The site on this target, the mitochondrial 10 kDa heat shock protein from Dikarya, posed a problem of mixed chemistry. Hydrophobic side chains lay among charged residues and exposed backbone, so a binder had to cover greasy surface without stranding polar groups.

Target sequence: MSTALKSIKSLAPLLDRVLVQRIKAETRTAAGIYLPESSVKELNEARVLAVGPGGLDKDGKRVSCGVQAGDKVLIPQYGGSPVKVGEEEYTLFRDHDILAKINE

Starting nanobody, numbered sequentially rather than by an antibody scheme: QVQLAETGGGLVQPGGARTLSCAASESISRIIVMGWYRQAPGKPRELVAEILNGGSTIYGDSLKGRFTISRDNAANTVNLQMNNLAPEDTALYYCNAWTYYGSEGVDYWGQGTQVTVSS

The predicted pose of the binder on its target:
């Protein structure tokens, strides 16, 4: 189920939610040859844009997310809650559903 | 803290063109929304254009398609091409950046660059 917003500025991730944007595959080779859109595969890599304040443990204590804004991450092929703003698509994941941080 | 520096302002004749540029202290690829606002004397600040990190653009209603915003990731700038300028375009033009700090969005503003269209 996707949510359409007029502006990304009205969105703040709650608890342990992490807002990401998928990194699009290049549509052109290193030599500048244009690839048809049908040959572009959806990547499971994303950039973290925002992190919530963290979830609560069983004692009600705040537990920070394992990633931070700016991180490159590996996400599941499916899942997450899509959010659309104009032509842009973003996705909310729970912190624990993010598969890995990709060190750059 | 994102710091923004505008360039490209100045005096221009009616019908002329001008490009404003905004340099950011951080990589613009990590800033979600960048844009231009303007403020004429005695008037509220108004949106000119915004560009999202994925490339989508939004323009203010009064521009009649004369302005184009773009990102230049290599130069780390956001540019505003202004064409067919008229005296009503005279204003102080501000660069704006919006991104999250933690879970909360924060706006950053430049000091502005003056564009004056003399009749």
């Amino acid at each position: 189920m996707s949510t359409a917003l007029k502006s990304i500025k009205s969105l703040a991730p709650l608890l342990d939610r992490v807002l990401v944007q998928r990194i699009k595959a290049e549509t052109r080779t290193a030599a500048g040859i244009y690839l048809p859109e049908s040959s572009v595969k959806e990547l499971n890599e994303a950039r973290v844009l925002a992190v919530g304040p963290g979830g609560l443990d069983k004692d009600g204590k705040r537990v920070s997310c394992g990633v931070q804004a700016g991180d490159k991450v590996l996400i599941p092929q499916y899942g997450g809650s899509p959010v659309k703003v104009g032509e842009e698509e973003y996705t909310l994941f729970r912190d624990h559903d993010i598969l890995a941080k990709i060190n750059e | 803290q994102v710091q923004l520096a505008e360039t490209g302002g100045g005096l221009v004749q009616p019908g002329g063109a001008r490009t404003l540029s905004c340099a950011a202290s951080e990589s613009i690829s990590r800033i979600i929304v960048m844009g231009w606002y303007r403020q004429a004397p005695g008037k509220p600040r108004e949106l000119v254009a915004e560009i999202l990190n994925g490339g989508s653009t939004i323009y203010g209603d009064s521009l009649k398609g004369r302005f184009t915003i773009s990102r230049d990731n290599a130069a780390n700038t956001v540019n505003l091409q202004m064409n067919n300028l008229a005296p009503e375009d005279t204003a102080l033009y501000y660069c704006n950046a919006w991104t999250y700090y933690g879970s909360e969005g924060v706006d950053y503003w430049g000091q502005g660059t003056q564009v004056t269209v003399s009749s």

All structures, and every verdict on whether a change helped binding, came from computation rather than measurement.

In the starting model, the nanobody's CDR1 rested on target I8 and L49, CDR2 reached Q21, E88 and Y90, and CDR3 ran from K9 to G52.

## Mutant 1: N53L

N53L in CDR2 left predicted affinity about level. The asparagine had hydrogen-bonded to target Q21 and Y90, whereas leucine settled against target R47 and G70 in a shifted pose. Binder R30 gained a salt bridge to target D71, which may have offset the losses. The starting sequence remained the working design.

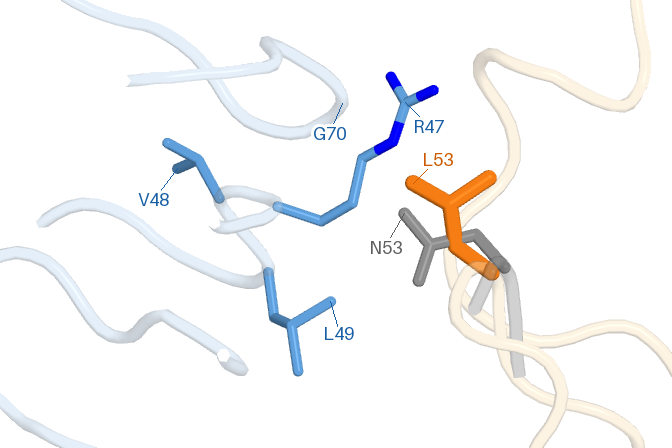
N53L near target R47, L49 and G70, with the old binder laid onto the new pose (old side chain gray, new one orange, target residues blue). Here and below, any dashes link polar atoms that lie close in one sampled model; a bond that most other predictions lack is treated as absent in the text.

## Mutant 2: Y100I

Y100I in CDR3 made a far poorer predicted binder and was dropped. The tyrosine had hydrogen-bonded to the backbone of target I8 and L11 while nestling against L11, P13, L19 and A50. Isoleucine is shorter and has no hydroxyl, and the mutant could not be placed reliably.

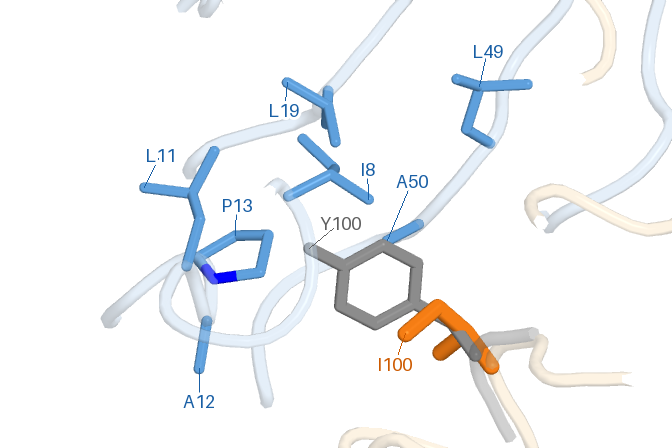
Y100I laid onto the earlier pose, near target I8, L11, L19 and A50.

## Mutant 3: Y100R

With Y100R, predicted affinity fell steeply. No trustworthy pose emerged, and tyrosine stayed. Arginine can donate hydrogen bonds, but it would probably have put a charge among the hydrophobic target residues that the ring had covered.

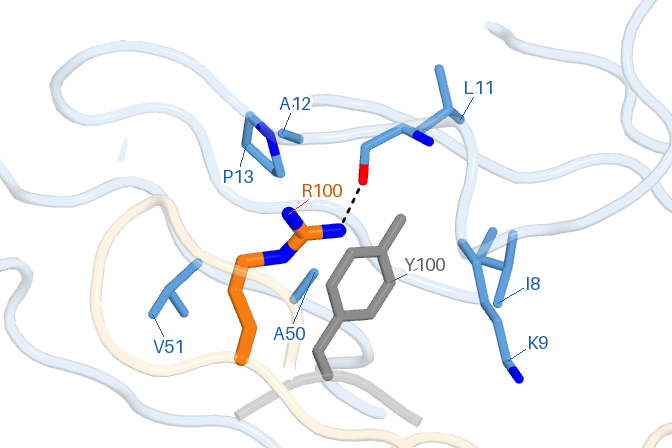
Y100R beside target I8, L11, P13 and A50.

## Mutant 4: S29F and Y101Q

S29F in CDR1 and Y101Q in CDR3 were together predicted to boost binding, giving a new working design. Neither original residue had held a steady target contact. F29 now grazed target L49, while Q101 still had no lasting partner. Binder G102 gained a backbone hydrogen bond with target V51, although binder I32 left target I8. Neither change could be credited alone.

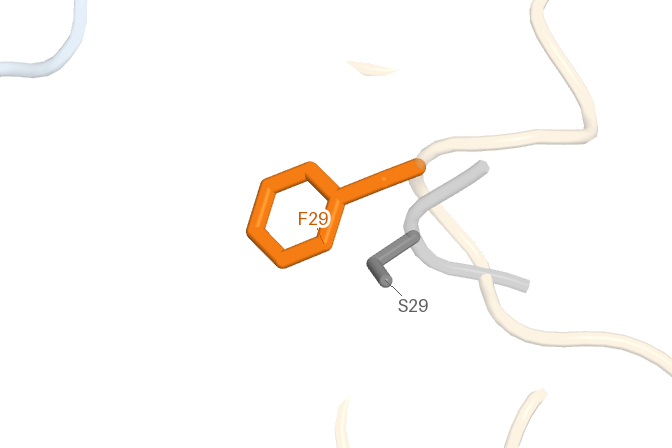
S29F, with no target residue close enough to be drawn.

## Mutant 5: Y100D

Y100D ranked far worse and was discarded. The ring had covered target L11, L19 and A50, but aspartate gave no dependable pose. A short carboxylate is costly to bury and cannot normally donate a hydrogen bond as the tyrosine hydroxyl can.

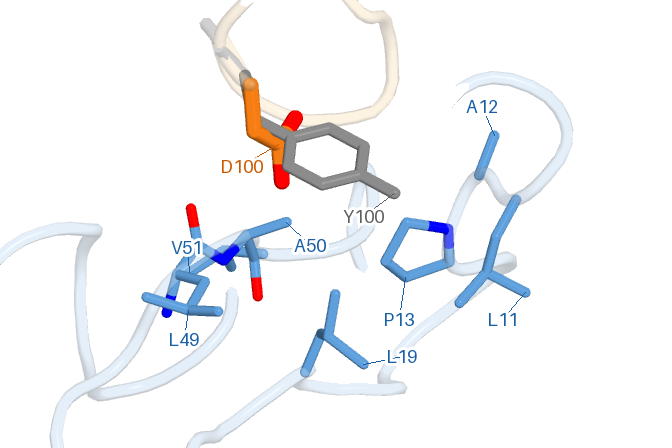
Y100D laid onto the earlier pose, near target L11, L19 and A50.

## Mutant 6: N53L in the new background

This time N53L was predicted to diminish binding, so it was not kept. Asparagine's hydrogen bond to target Q21 gave way to glancing contact with Q21 and L49. Unlike in mutant 1, no new salt bridge appeared, which may explain the different outcome.

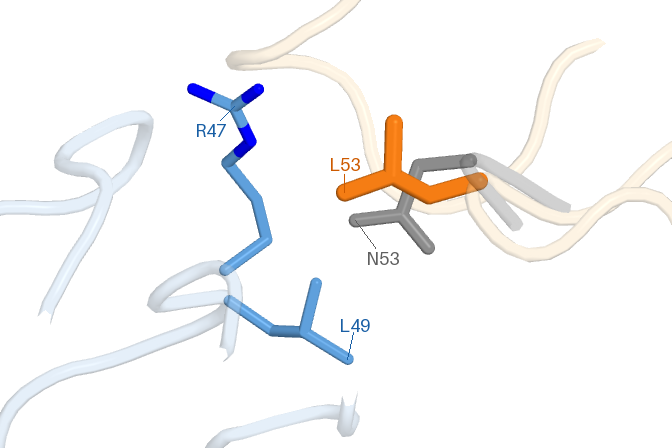
N53L near target R47 and L49, with the old binder laid onto the new pose.

## Mutant 7: N53D

N53D made a better predicted binder and joined the working design. Aspartate gave up the hydrogen bond to target Q21 and only brushed target Y90. However, binder R30 took over the bond to Q21, and both F29 and R30 packed against target L49. The benefit therefore seemed indirect, through a better-seated CDR1, and came despite binder S56 losing a backbone bond to target E88.

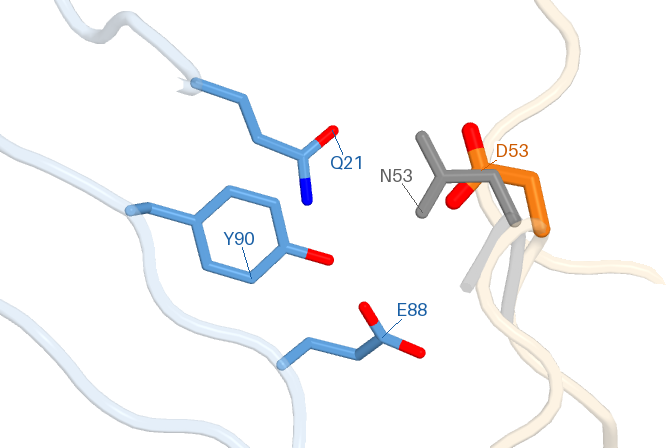
N53D beside target Q21, E88 and Y90.

## Mutant 8: Y100D in the new background

Y100D again lowered predicted affinity sharply and was rejected. The tyrosine's contacts now extended to target I8 and L49, and with aspartate the pose was once more uncertain. The closer CDR1 packing apparently could not make up for the missing ring.

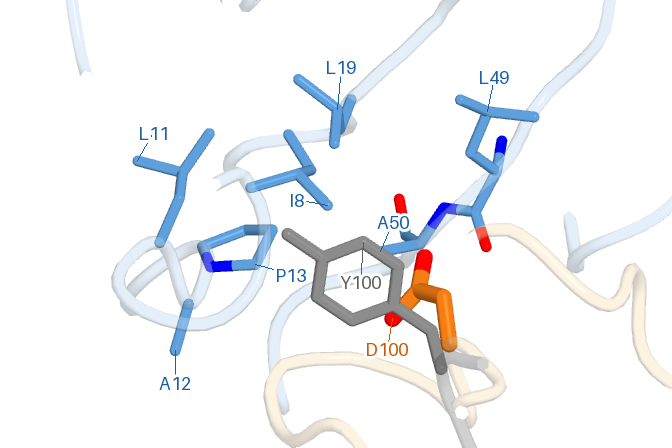
Y100D laid onto the earlier pose, near target I8, L11, L19 and L49.

## Mutant 9: S103M

S103M in CDR3 was predicted to destabilize the complex greatly, so serine stayed. Methionine kept the contact with target G52 and added P53, but the backbone hydrogen bonds from binder positions 102 and 103 to target V51 both disappeared. The larger side chain probably pushed the two backbones out of register.

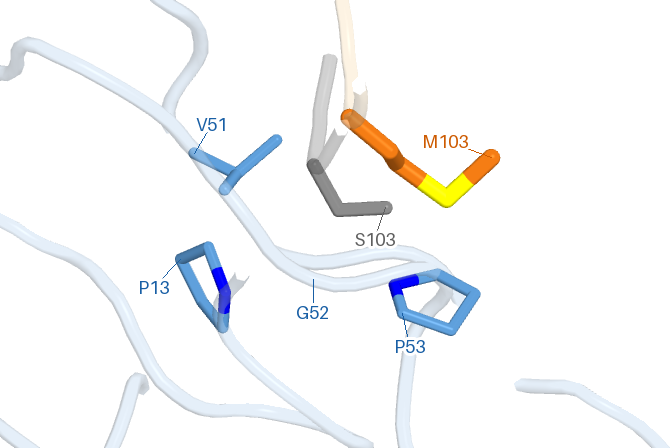
S103M beside target V51, G52 and P53.

## Mutant 10: D53L and I58R

The CDR2 pair D53L and I58R ranked far worse and was set aside. L53 skimmed target Q21 and L49 instead of Y90, while R58 skimmed target K6, as isoleucine had, and also S7. Binder F29 came off target L49 and G70, and binder R30 lost its bond to Q21. This looked like a reversal of the gains from N53D, though the pair could not separate the two changes.

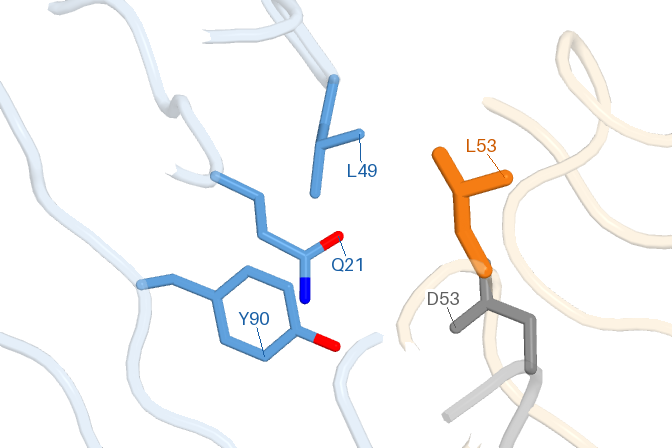
D53L beside target Q21, L49 and Y90.

## Mutant 11: S56N

Predicted binding held steady with S56N in CDR2, and the change was not adopted. Serine's hydrogen bond to the backbone of target E87 became loose contact along V85 to E88, suggesting that this bond contributed little.

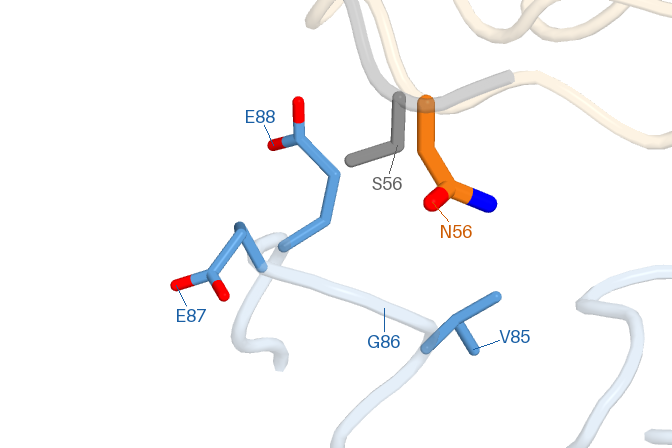
S56N beside target V85, G86, E87 and E88.

## Mutant 12: G54V and G102H

G54V in CDR2 with G102H in CDR3 gave a much poorer predicted binder, and both glycines stayed. Position 54 went from grazing target E88 to lying against target R47, and H102 lost the backbone bond with target V51. The pose shifted, pulling binder F29 off target L49 and bringing binder R30 near the like-charged R47. Either new side chain might have crowded its loop.

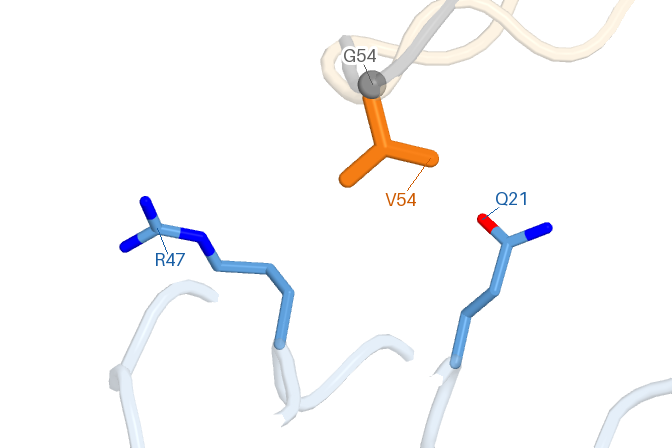
G54V near target Q21 and R47, with the old binder laid onto the new pose.

## Mutant 13: Y100L

Y100L was predicted to diminish binding severely and was dropped. Leucine might have suited the hydrophobic target residues around the ring, but it could not supply the hydrogen bonds to the I8 and L11 backbone, and no reliable pose was found. As with isoleucine, greasiness alone seemed insufficient.

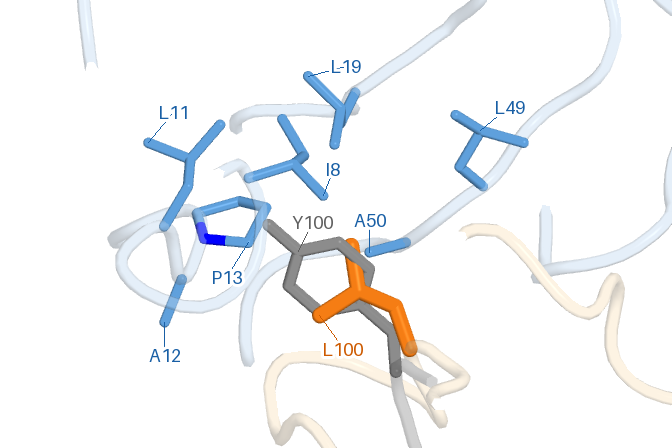
Y100L beside target I8, L11, L19, L49 and A50.

## Mutant 14: L52D

L52D in CDR2 ranked about the same, so leucine was retained. It had lain against target V85 and E88, whereas aspartate scarcely reached V85, and binder G55 and S56 lost their bonds to target E88 and E87. The contacts did not explain why these losses, with an acid placed near glutamates, cost so little.

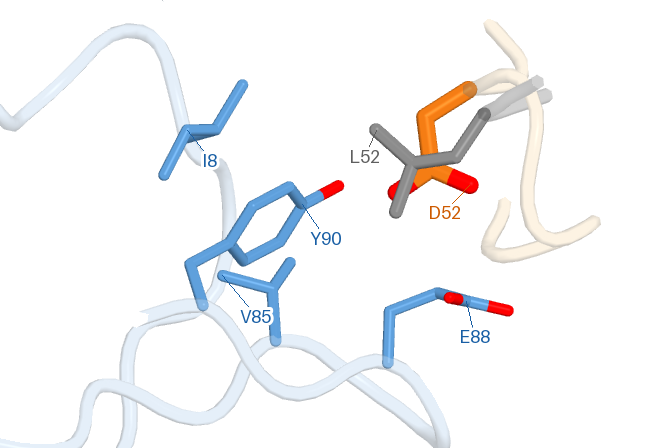
L52D beside target I8, V85, E88 and Y90.

## Mutant 15: G102N and S103E

Predicted affinity fell heavily with G102N and S103E, and neither was kept. Both CDR3 positions lost their backbone bonds with target V51, although E103 lay against target G52 and P53. Binder F29 and R30 also lost their hold on target L49 and Q21, respectively. The result echoed S103M and suggested that this stretch needed small residues.

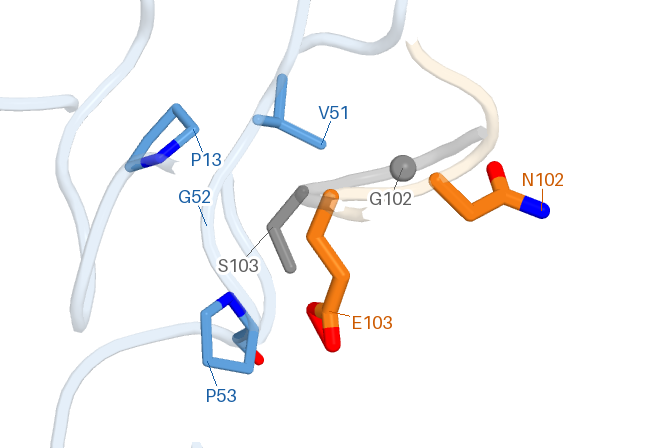
G102N and S103E beside target P13, V51, G52 and P53.

## Mutant 16: N96Y

N96Y in CDR3 preserved predicted binding and was not carried forward. Tyrosine hydrogen-bonded to target K9 as asparagine had, but binder V33 and D107 lost their contacts with that lysine. A regained backbone bond from binder S56 to target E88 may have balanced this.

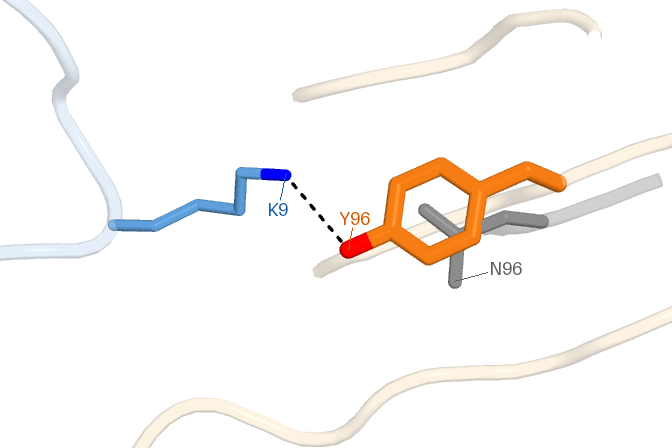
N96Y beside target K9.

## Mutant 17: I58R

On its own, I58R was predicted to stabilize the complex, and it entered the working design. Isoleucine had only brushed target K6, but the longer arginine lay along it and hydrogen-bonded to its backbone. That apparently outweighed the loss of the salt bridge from binder E50 to target K9. It also pointed to D53L as the likelier liability in mutant 10.

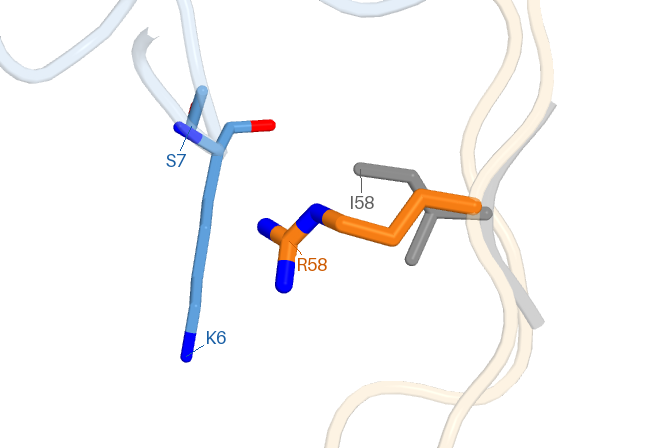
I58R beside target K6 and S7.

The best design carried S29F, N53D, I58R and Y101Q. It was a far better predicted binder than the start, with a confidently modelled interface.

Final sequence: QVQLAETGGGLVQPGGARTLSCAASESIFRIIVMGWYRQAPGKPRELVAEILDGGSTRYGDSLKGRFTISRDNAANTVNLQMNNLAPEDTALYYCNAWTYQGSEGVDYWGQGTQVTVSS

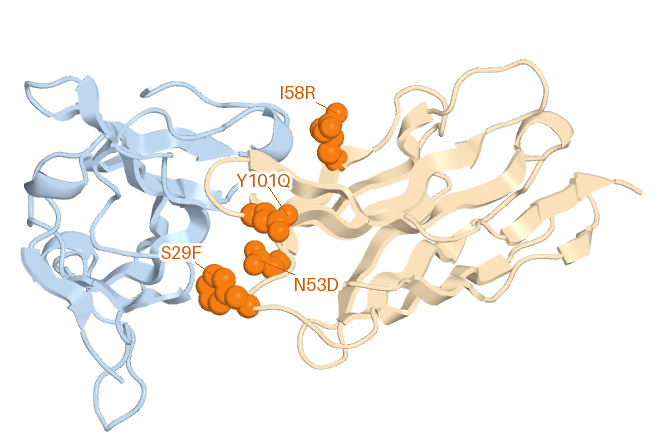
The whole final complex, with the target pale blue, the binder pale orange and the changed side chains as orange spheres.

Above all, the predictions favored tyrosine at binder position 100, able both to cover the hydrophobic patch around target L11, L19 and A50 and to hydrogen-bond to the I8 and L11 backbone. Every aliphatic or charged replacement tried fared far worse. They also favored glycine at 102 and serine at 103, where every mutant with added bulk lost backbone pairing with target V51.

In CDR1, the best models had F29 and R30 on target L49, with R30 bonded to target Q21. That arrangement went with aspartate at binder position 53, where leucine never helped. Arginine was favored at 58 for reaching the target K6 backbone. Target K9 stayed surrounded by binder V33, Y37, N96, W98 and D107, though individual contacts there appeared expendable, and binder positions 52 and 56 tolerated the changes tried. The moves to avoid, by these predictions, were replacing Y100, enlarging the residues that face target V51, and unseating CDR1 from target L49.